Target, bacterial biotin carboxyl carrier protein of acetyl-CoA carboxylase: MELESIIKLIKAVSESSVTNFEFEEENIKLVLEKNIATQMISAAPASIQQQIAEQSVCSQSINEDKKIVKSILVGVFYSASRPEEAPFVKIGDTVKRGQIIGIIEAMKLMNEIECDCDGIVEEILVNDGDMVEYGQPLFRIKEV

Starting design, a 63-residue, three-helix minibinder: SSYEEEIIKILLNMSDEDLKKVARAIFKALEKLLEENPDKEEEIKKIHQIFTKAFKIVFKKKS

The two are predicted to dock like this:
Amino acid sequence: MELESIIKLIKAVSESSVTNFEFEEENIKLVLEKNIATQMISAAPASIQQQIAEQSVCSQSINEDKKIVKSILVGVFYSASRPEEAPFVKIGDTVKRGQIIGIIEAMKLMNEIECDCDGIVEEILVNDGDMVEYGQPLFRIKEV
Amino acid sequence: SSYEEEIIKILLNMSDEDLKKVARAIFKALEKLLEENPDKEEEIKKIHQIFTKAFKIVFKKKS
């Protein structure tokens, strides 16, 4: 598959507004053609979900100090550079912006995850060897 | 790099939910291409790096 073919695929997906796109199979072309109608009704469920997430049920000003470090790609998460090595960070460790805190492996490429803030690792949301997706939360950092 | 800018432009117009699905689709397709075409490993890895960088830029702009 050539780079131009992949760009064409992305343009088709952008125009069709994919909402229930599941790669059950290798039939990517078939799924992209079905999602054109979704653009017309996409507003309502997201609004309700955002409202609930923001609501005052949890008056959690502490959560405003929390930053979520998310995956920038699809692959396998590792907390250390080698299986026998200690993790880059542990819960309770102090981290700085630009510090490597994990790795996402895809296609034999190791993509280092940098912390995007200064803080303390409050929670690690994934385990070694877990498959992660774009935008998936990996770490919760208490900003300092 | 001109491909990178086109990809970024297209992705910026997508919802976060669509971005997740497209990312899954693209990276799975690239993995399959590598399995079917091991002799083109470097070309396929270059394409992967282009998409990875584009998604990173889009993610930062939308956050």

The site spanned two target surfaces: an N-terminal helix presenting Leu3, Ile6, Ile7 and Ile10, and a patch of loops and strands including Ile72, Val74, Met107, Leu109 and Tyr134. The binder's first helix lay against the former, while its second and third reached both. Every structure and binding outcome described here was computed rather than measured.

## Trial 1

H48Y changed a third-helix histidine that touched target Ala106, Met107 and Leu109. The variant was a better predicted binder and became the running best. Tyr48 kept those partners, while binder Phe27 gained target Ala106 and binder Ile44 lost target Met107. The larger ring probably filled this patch more fully.

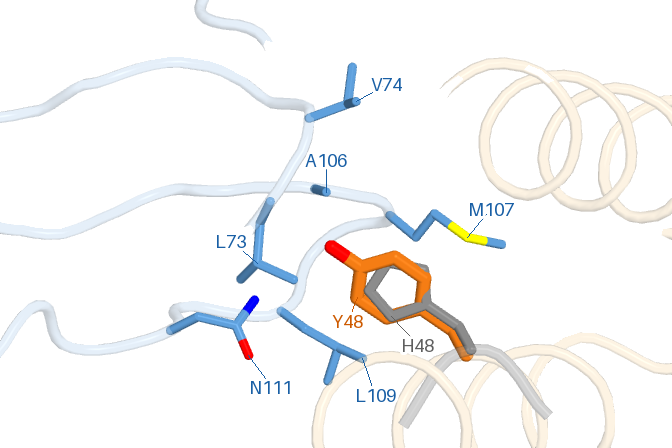
H48Y, with the old side chain gray, the new one orange, and target residues including Ala106, Met107 and Leu109 blue. Each close-up shows one of several predicted models, with close polar atoms joined by dashes; the text counts only contacts that most of the models share.

## Trial 2

E6M+E17D+L19I+I47V altered residues touching target Lys11 (a salt bridge from Glu6), Tyr134 and Leu3. Predicted binding stayed about level, and the changes were dropped. The binder shifted, losing the bridge and several first-helix contacts, and its Val47 met target Ser14. The contacts did not explain why this cost so little.

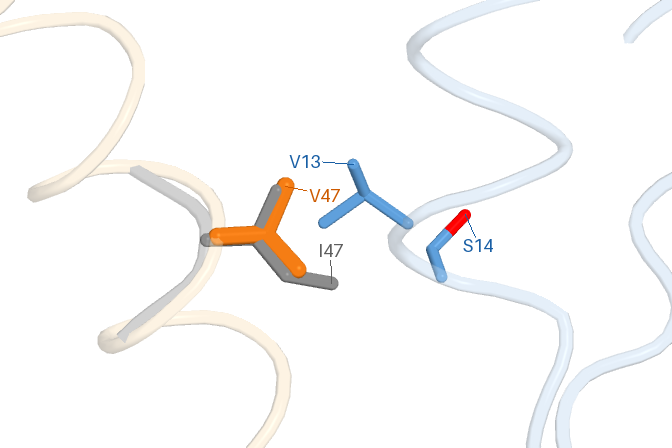
I47V near target Val13 and Ser14.

## Trial 3

L19V shortened a second-helix leucine resting on target Tyr134. The calculation showed no real preference, so the running best stood. Valine still reached Tyr134, suggesting that a smaller hydrophobic group sufficed.

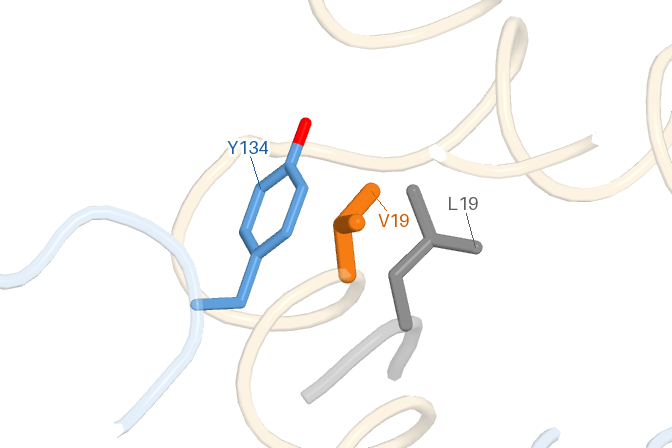
L19V beside target Tyr134.

## Trial 4

I26V+E31D+E41S+F59V changed residues that met target Ile10, grazed Met107, paired with Lys108, and covered Lys70, Ile72 and Tyr134, respectively. The variant underperformed in silico and was discarded. It could not be placed reliably; smaller hydrophobic groups and a missing charge may both have contributed.

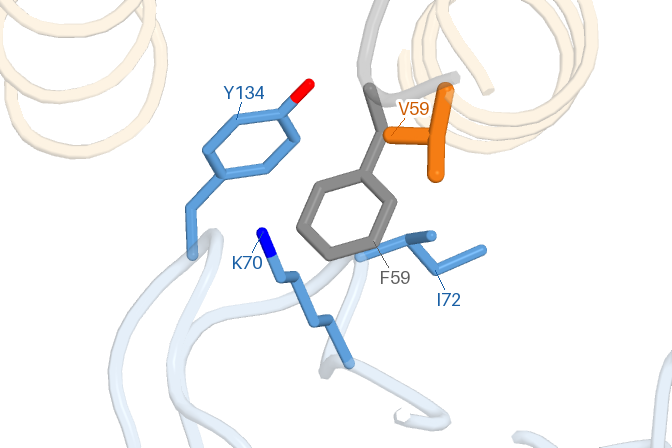
F59V with target Lys70, Ile72 and Tyr134.

## Trial 5

In K20L+F27L+I50M+F55Y, the firmer original contacts were binder Phe27 on target Val74 and Ala106, and binder Phe55 on target Tyr134. The modelled interaction got weaker, and nothing was kept. With the binding geometry uncertain, losing the ring at 27 was only one possible cause.

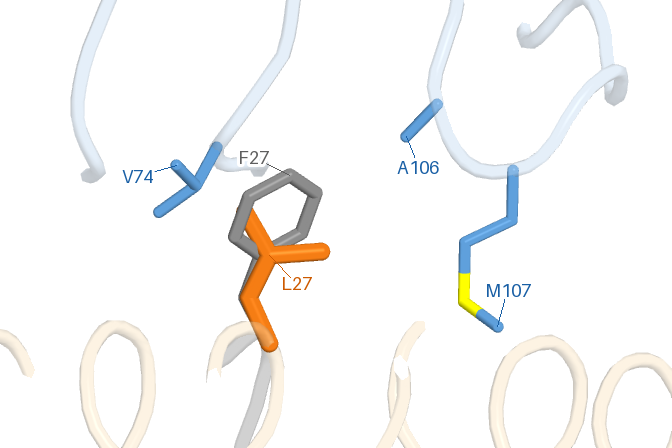
F27L with target Val74, Ala106 and Met107.

## Trial 6

R24K+L30K+L33M+F59M altered the salt-bridge partner of target Glu133, a leucine on target Met107, and the ring over target Ile72. The calculation strongly disfavored the set, which was rejected. No dependable arrangement emerged, perhaps because binder Lys30 put a charge into a hydrophobic contact.

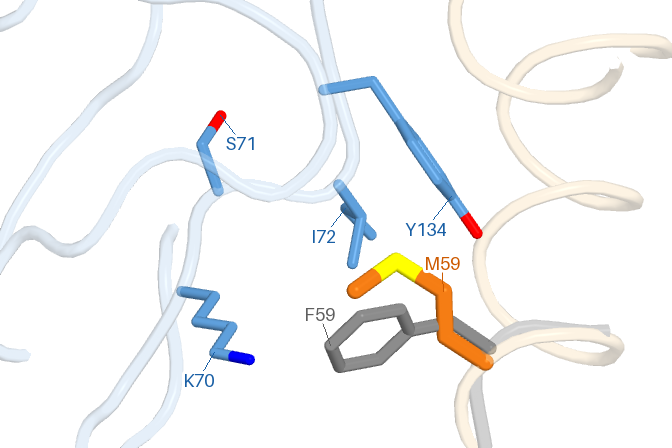
F59M near target Lys70, Ile72 and Tyr134.

## Trial 7

L33R+E41W+Q49M+F59D replaced, at its last three positions, partners of target Lys108, Leu109 and the Ile72 region. This poorer predicted binder was set aside. Its placement was unresolved, though a removed salt bridge and an aspartate facing nonpolar surface were plausible liabilities.

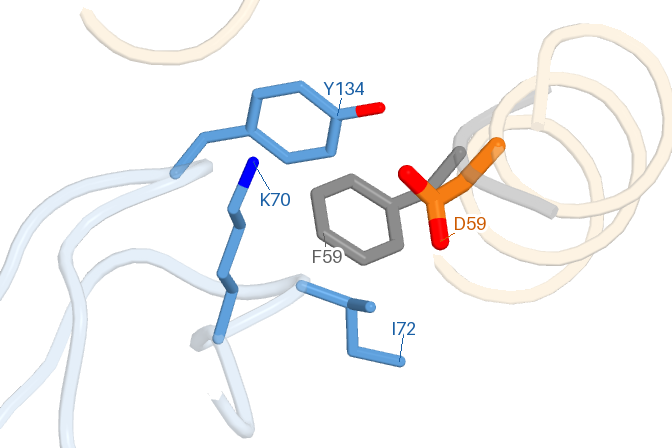
F59D beside target Lys70, Ile72 and Tyr134.

## Trial 8

A23R+R24S+L34M changed second-helix residues contacting target Tyr134, Glu133 and Met107. The variant was expected to be a much weaker binder and was dropped. No trustworthy contacts could be read, but arginine may have crowded position 23, and serine could not replace the charge at 24.

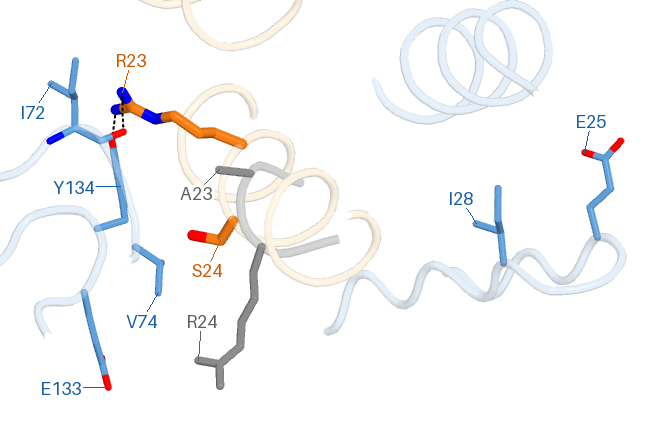
A23R+R24S near target Val74, Glu133 and Tyr134.

## Trial 9

E17P+L19P+V22I+F51M involved contacts with target Tyr134 and Val13 and, through binder Phe51, target Leu3, Ile6 and Ile10. It underperformed badly in silico and was not retained. The docking was uncertain; two prolines, which lack backbone hydrogen-bond donors, might have distorted the start of the second helix.

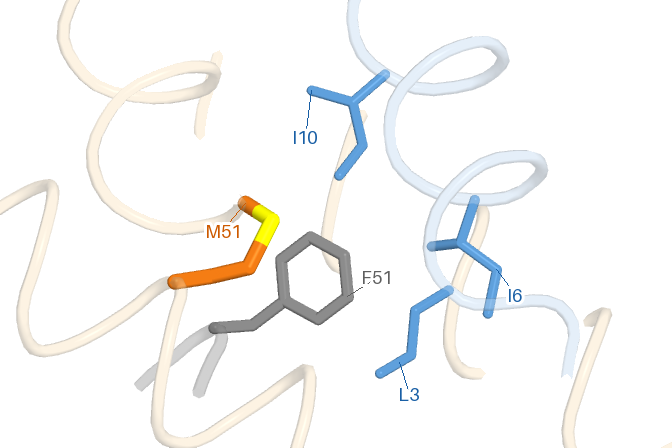
F51M with target Leu3, Ile6 and Ile10.

## Trial 10

A29I+L33E+T52V changed two residues without steady partners in the running best, plus a threonine on target Leu73. The calculation favored the set, and it was carried forward. Ile29 reached target Met1 and Leu9, Glu33 met target Met1, and Val52 touched target Leu73 and Asn111. Added nonpolar contact probably helped, although no change was isolated.

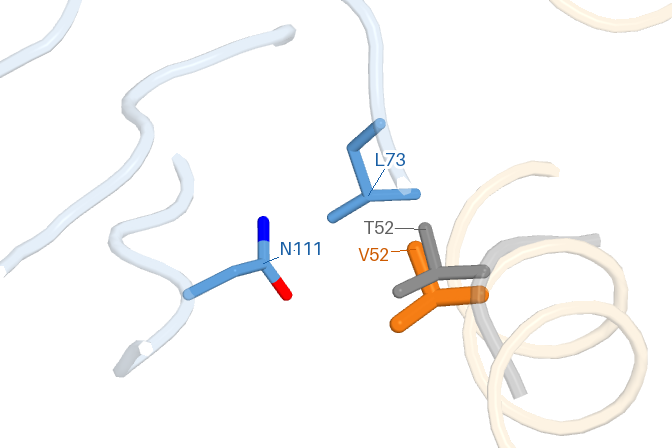
T52V beside target Leu73 and Asn111.

## Trial 11

E6D+I47F+Y48H altered the partner of target Lys11, a light contact with the target's N-terminus, and the tyrosine on target Ala106, Met107 and Leu109. The modelled interaction got much weaker, leaving the running best in place. The complex was poorly defined, but undoing the first trial's change likely contributed.

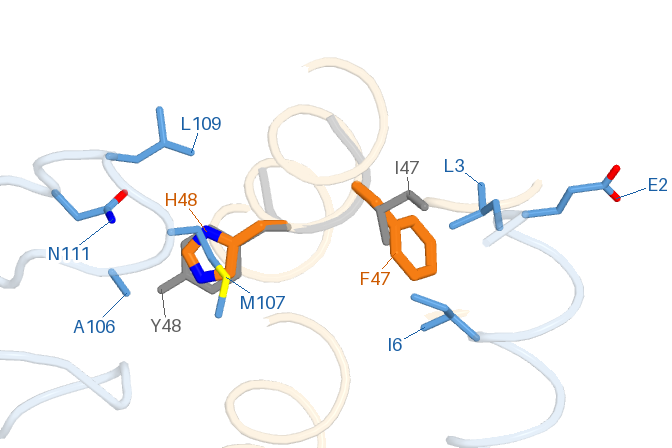
I47F+Y48H with target Leu3, Ile6, Met107 and Leu109.

## Trial 12

I7A+D18E+F27Y+E33K affected contacts with target Ile7 and Met1, plus the ring on target Val74, Ala106, Met107 and Met131. The variant performed about equally in silico and was not adopted. Binder Tyr27 kept the ring's partners, while Ala7 and Lys33 had no steady ones. Either those losses mattered little or another change offset them.

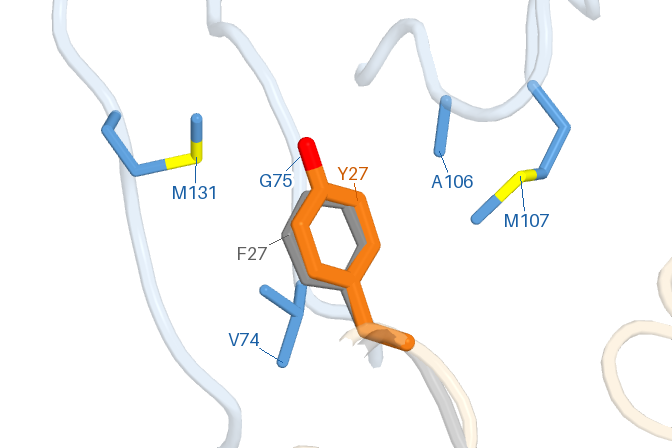
F27Y among target Val74, Ala106, Met107 and Met131.

## Trial 13

E6Q+D18S+Q49D+F51W changed residues that paired with target Lys11 and rested on target Leu109, Ile6 and Ile10. A far poorer predicted binder resulted and was discarded. The binder moved: Gln6 hydrogen-bonded to target Lys11 in place of the salt bridge, Asp49 left target Leu109, and Trp51 kept only target Ile10. Tryptophan's bulk may have driven the shift.

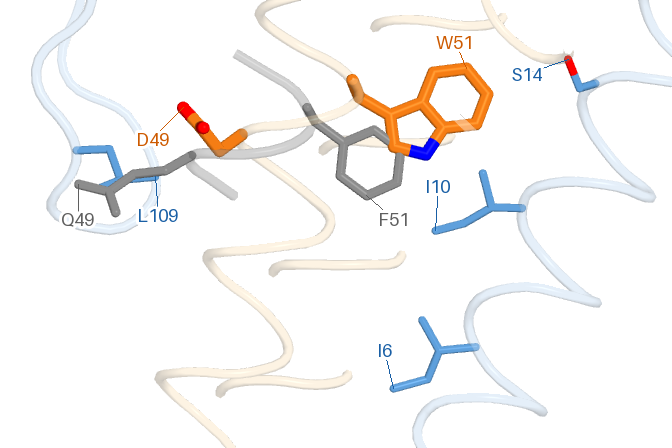
Q49D+F51W near target Ile6, Ile10 and Leu109.

## Trial 14

D16E+K20A+F27Y+F59H changed residues that respectively grazed target Tyr134, paired with Glu133, covered the Val74 patch, and touched Ile72 and Tyr134. The variant was expected to be a much stronger binder and became the running best. Glu16 hydrogen-bonded to target Tyr134, which Ala20 also touched; Tyr27 added target Gly75; and His59 kept target Ile72 while hydrogen-bonding to Asp116. Since F27Y had also appeared in a neutral set, the new polar bonds were a likelier, though unproven, explanation.

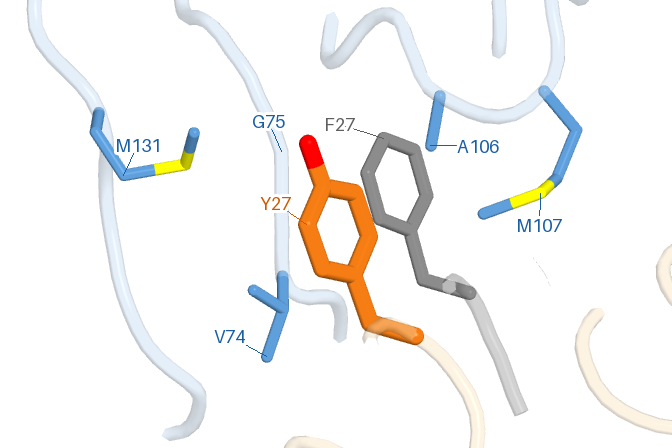
F27Y with target Val74, Gly75, Ala106, Met107 and Met131.

## Trial 15

Y3H+K45P+Q49H+H59F replaced the hydrogen-bond partners of target Glu4 and Asp116 and two residues on target Leu109. The set was disfavored by the calculation and dropped. Both bonds disappeared, and Pro45 lost target Lys108. These losses, perhaps with helix strain from proline, apparently outweighed contacts gained elsewhere.

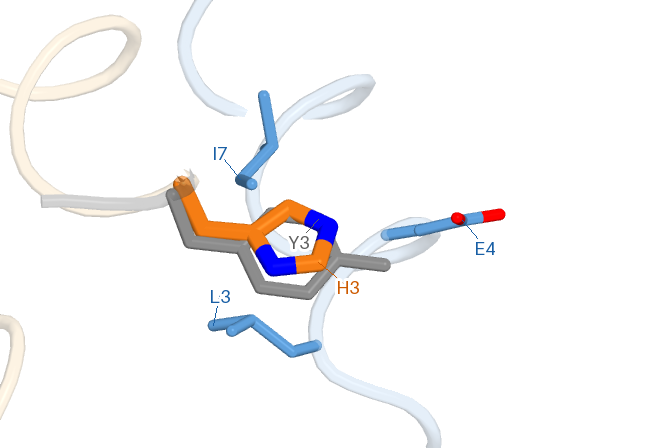
Y3H beside target Leu3, Glu4 and Ile7.

## Trial 16

E16M+E17D+R24K+E31T altered partners of target Tyr134, Glu133 and Met107. The modelled interaction got weaker, so the running best stayed. Binder Lys24 preserved the salt bridge, but Met16 could not keep the hydrogen bond to target Tyr134, and Thr31 only brushed target Met107. Those two losses seemed the likelier causes.

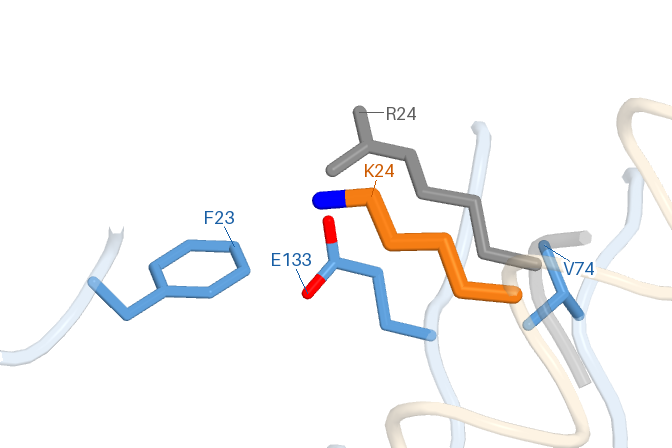
R24K with target Phe23, Val74 and Glu133.

## Trial 17

K28L+K46R+F51V+S63Q changed three residues lacking steady contacts and the phenylalanine on target Leu3, Ile6 and Ile10. It outperformed the running best in silico and was kept. Leu28 met target Val31, Gln63 hydrogen-bonded to target Asp116, and Arg46 stayed free. Val51 only grazed target Ile6, yet other binder residues gained contacts with that helix, possibly because removing the ring let it settle closer.

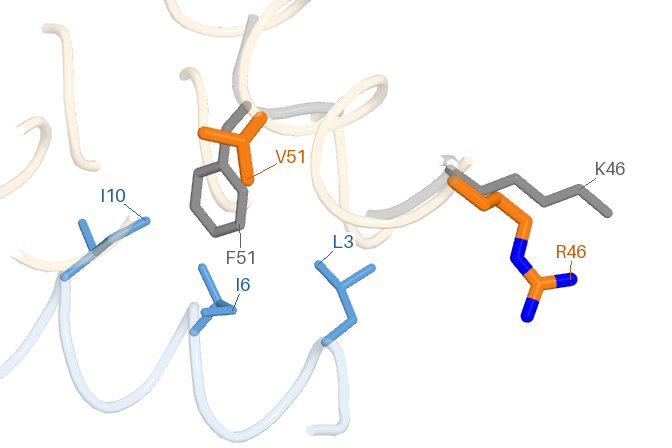
K46R+F51V with target Leu3, Ile6 and Ile10.

## Trial 18

I10K+L30Y+Y48I changed residues lying against target Ile10 and Lys11, Met1 and Met107, and the Ala106 patch, respectively. The calculation heavily disfavored this set, and it was rejected. No reliable binding mode remained; a buried charge, crowding at binder position 30 and the lost ring at 48 were all possible reasons.

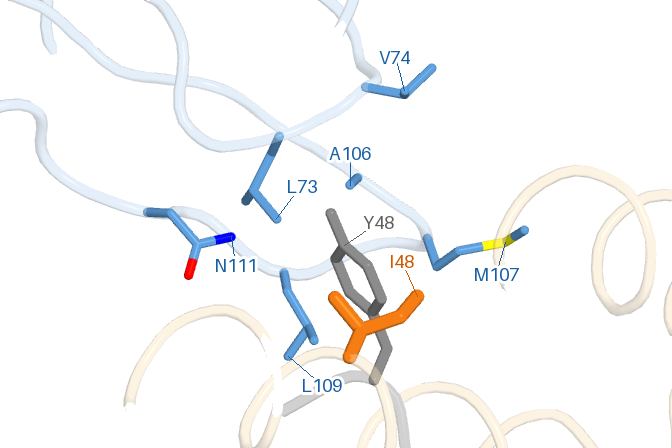
Y48I near target Ala106, Met107 and Leu109.

## The resulting design

The overall best came from trial 17 and also carried the changes of trials 1, 10 and 14. It was a far better predicted binder than the start.

Final sequence: SSYEEEIIKILLNMSEEDLAKVARAIYLILEKELEENPDKEEEIKRIYQIVVKAFKIVHKKKQ

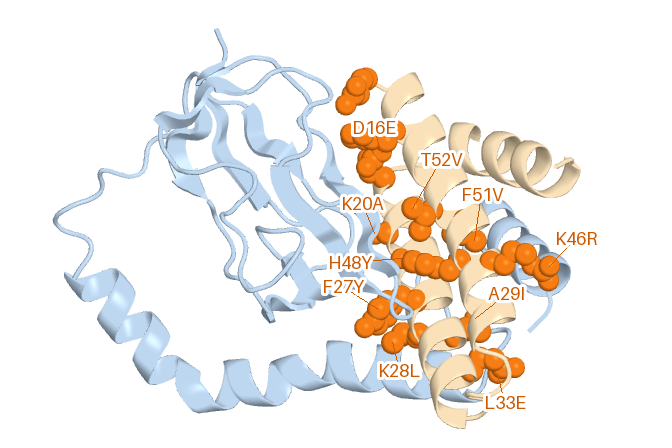
The final complex, with the target pale blue, the binder pale orange and side chains that differ from the start as orange spheres.

## What the target wants

The predictions favored a binder covering both hydrophobic surfaces. Against the target's N-terminal region, that meant aliphatic side chains at binder positions 10, 22, 26 and 29. Around target Val74, Ala106 and Met107, it meant aromatic rings at binder positions 27 and 48, with leucine at 30. Tyrosine at 48 was the only gain traced to a single change, while position 19 accepted either leucine or valine.

Around these surfaces, favored designs supplied polar partners: binder Tyr3 for target Glu4, Glu6 for Lys11, Glu16 for Tyr134, Arg24 for Glu133, Glu41 for Lys108, and His59 and Gln63 for Asp116. They also combined a small Val51 with hydrophobic Leu28 and Val52 on the binder.

The calculation disfavored sets that put prolines in the binder's helices, lysine at 10 or 30, or extra bulk at 23 or 51, and sets that removed the rings at 27, 48 or 59. Because those changes came in groups, each is a caution rather than an established cause.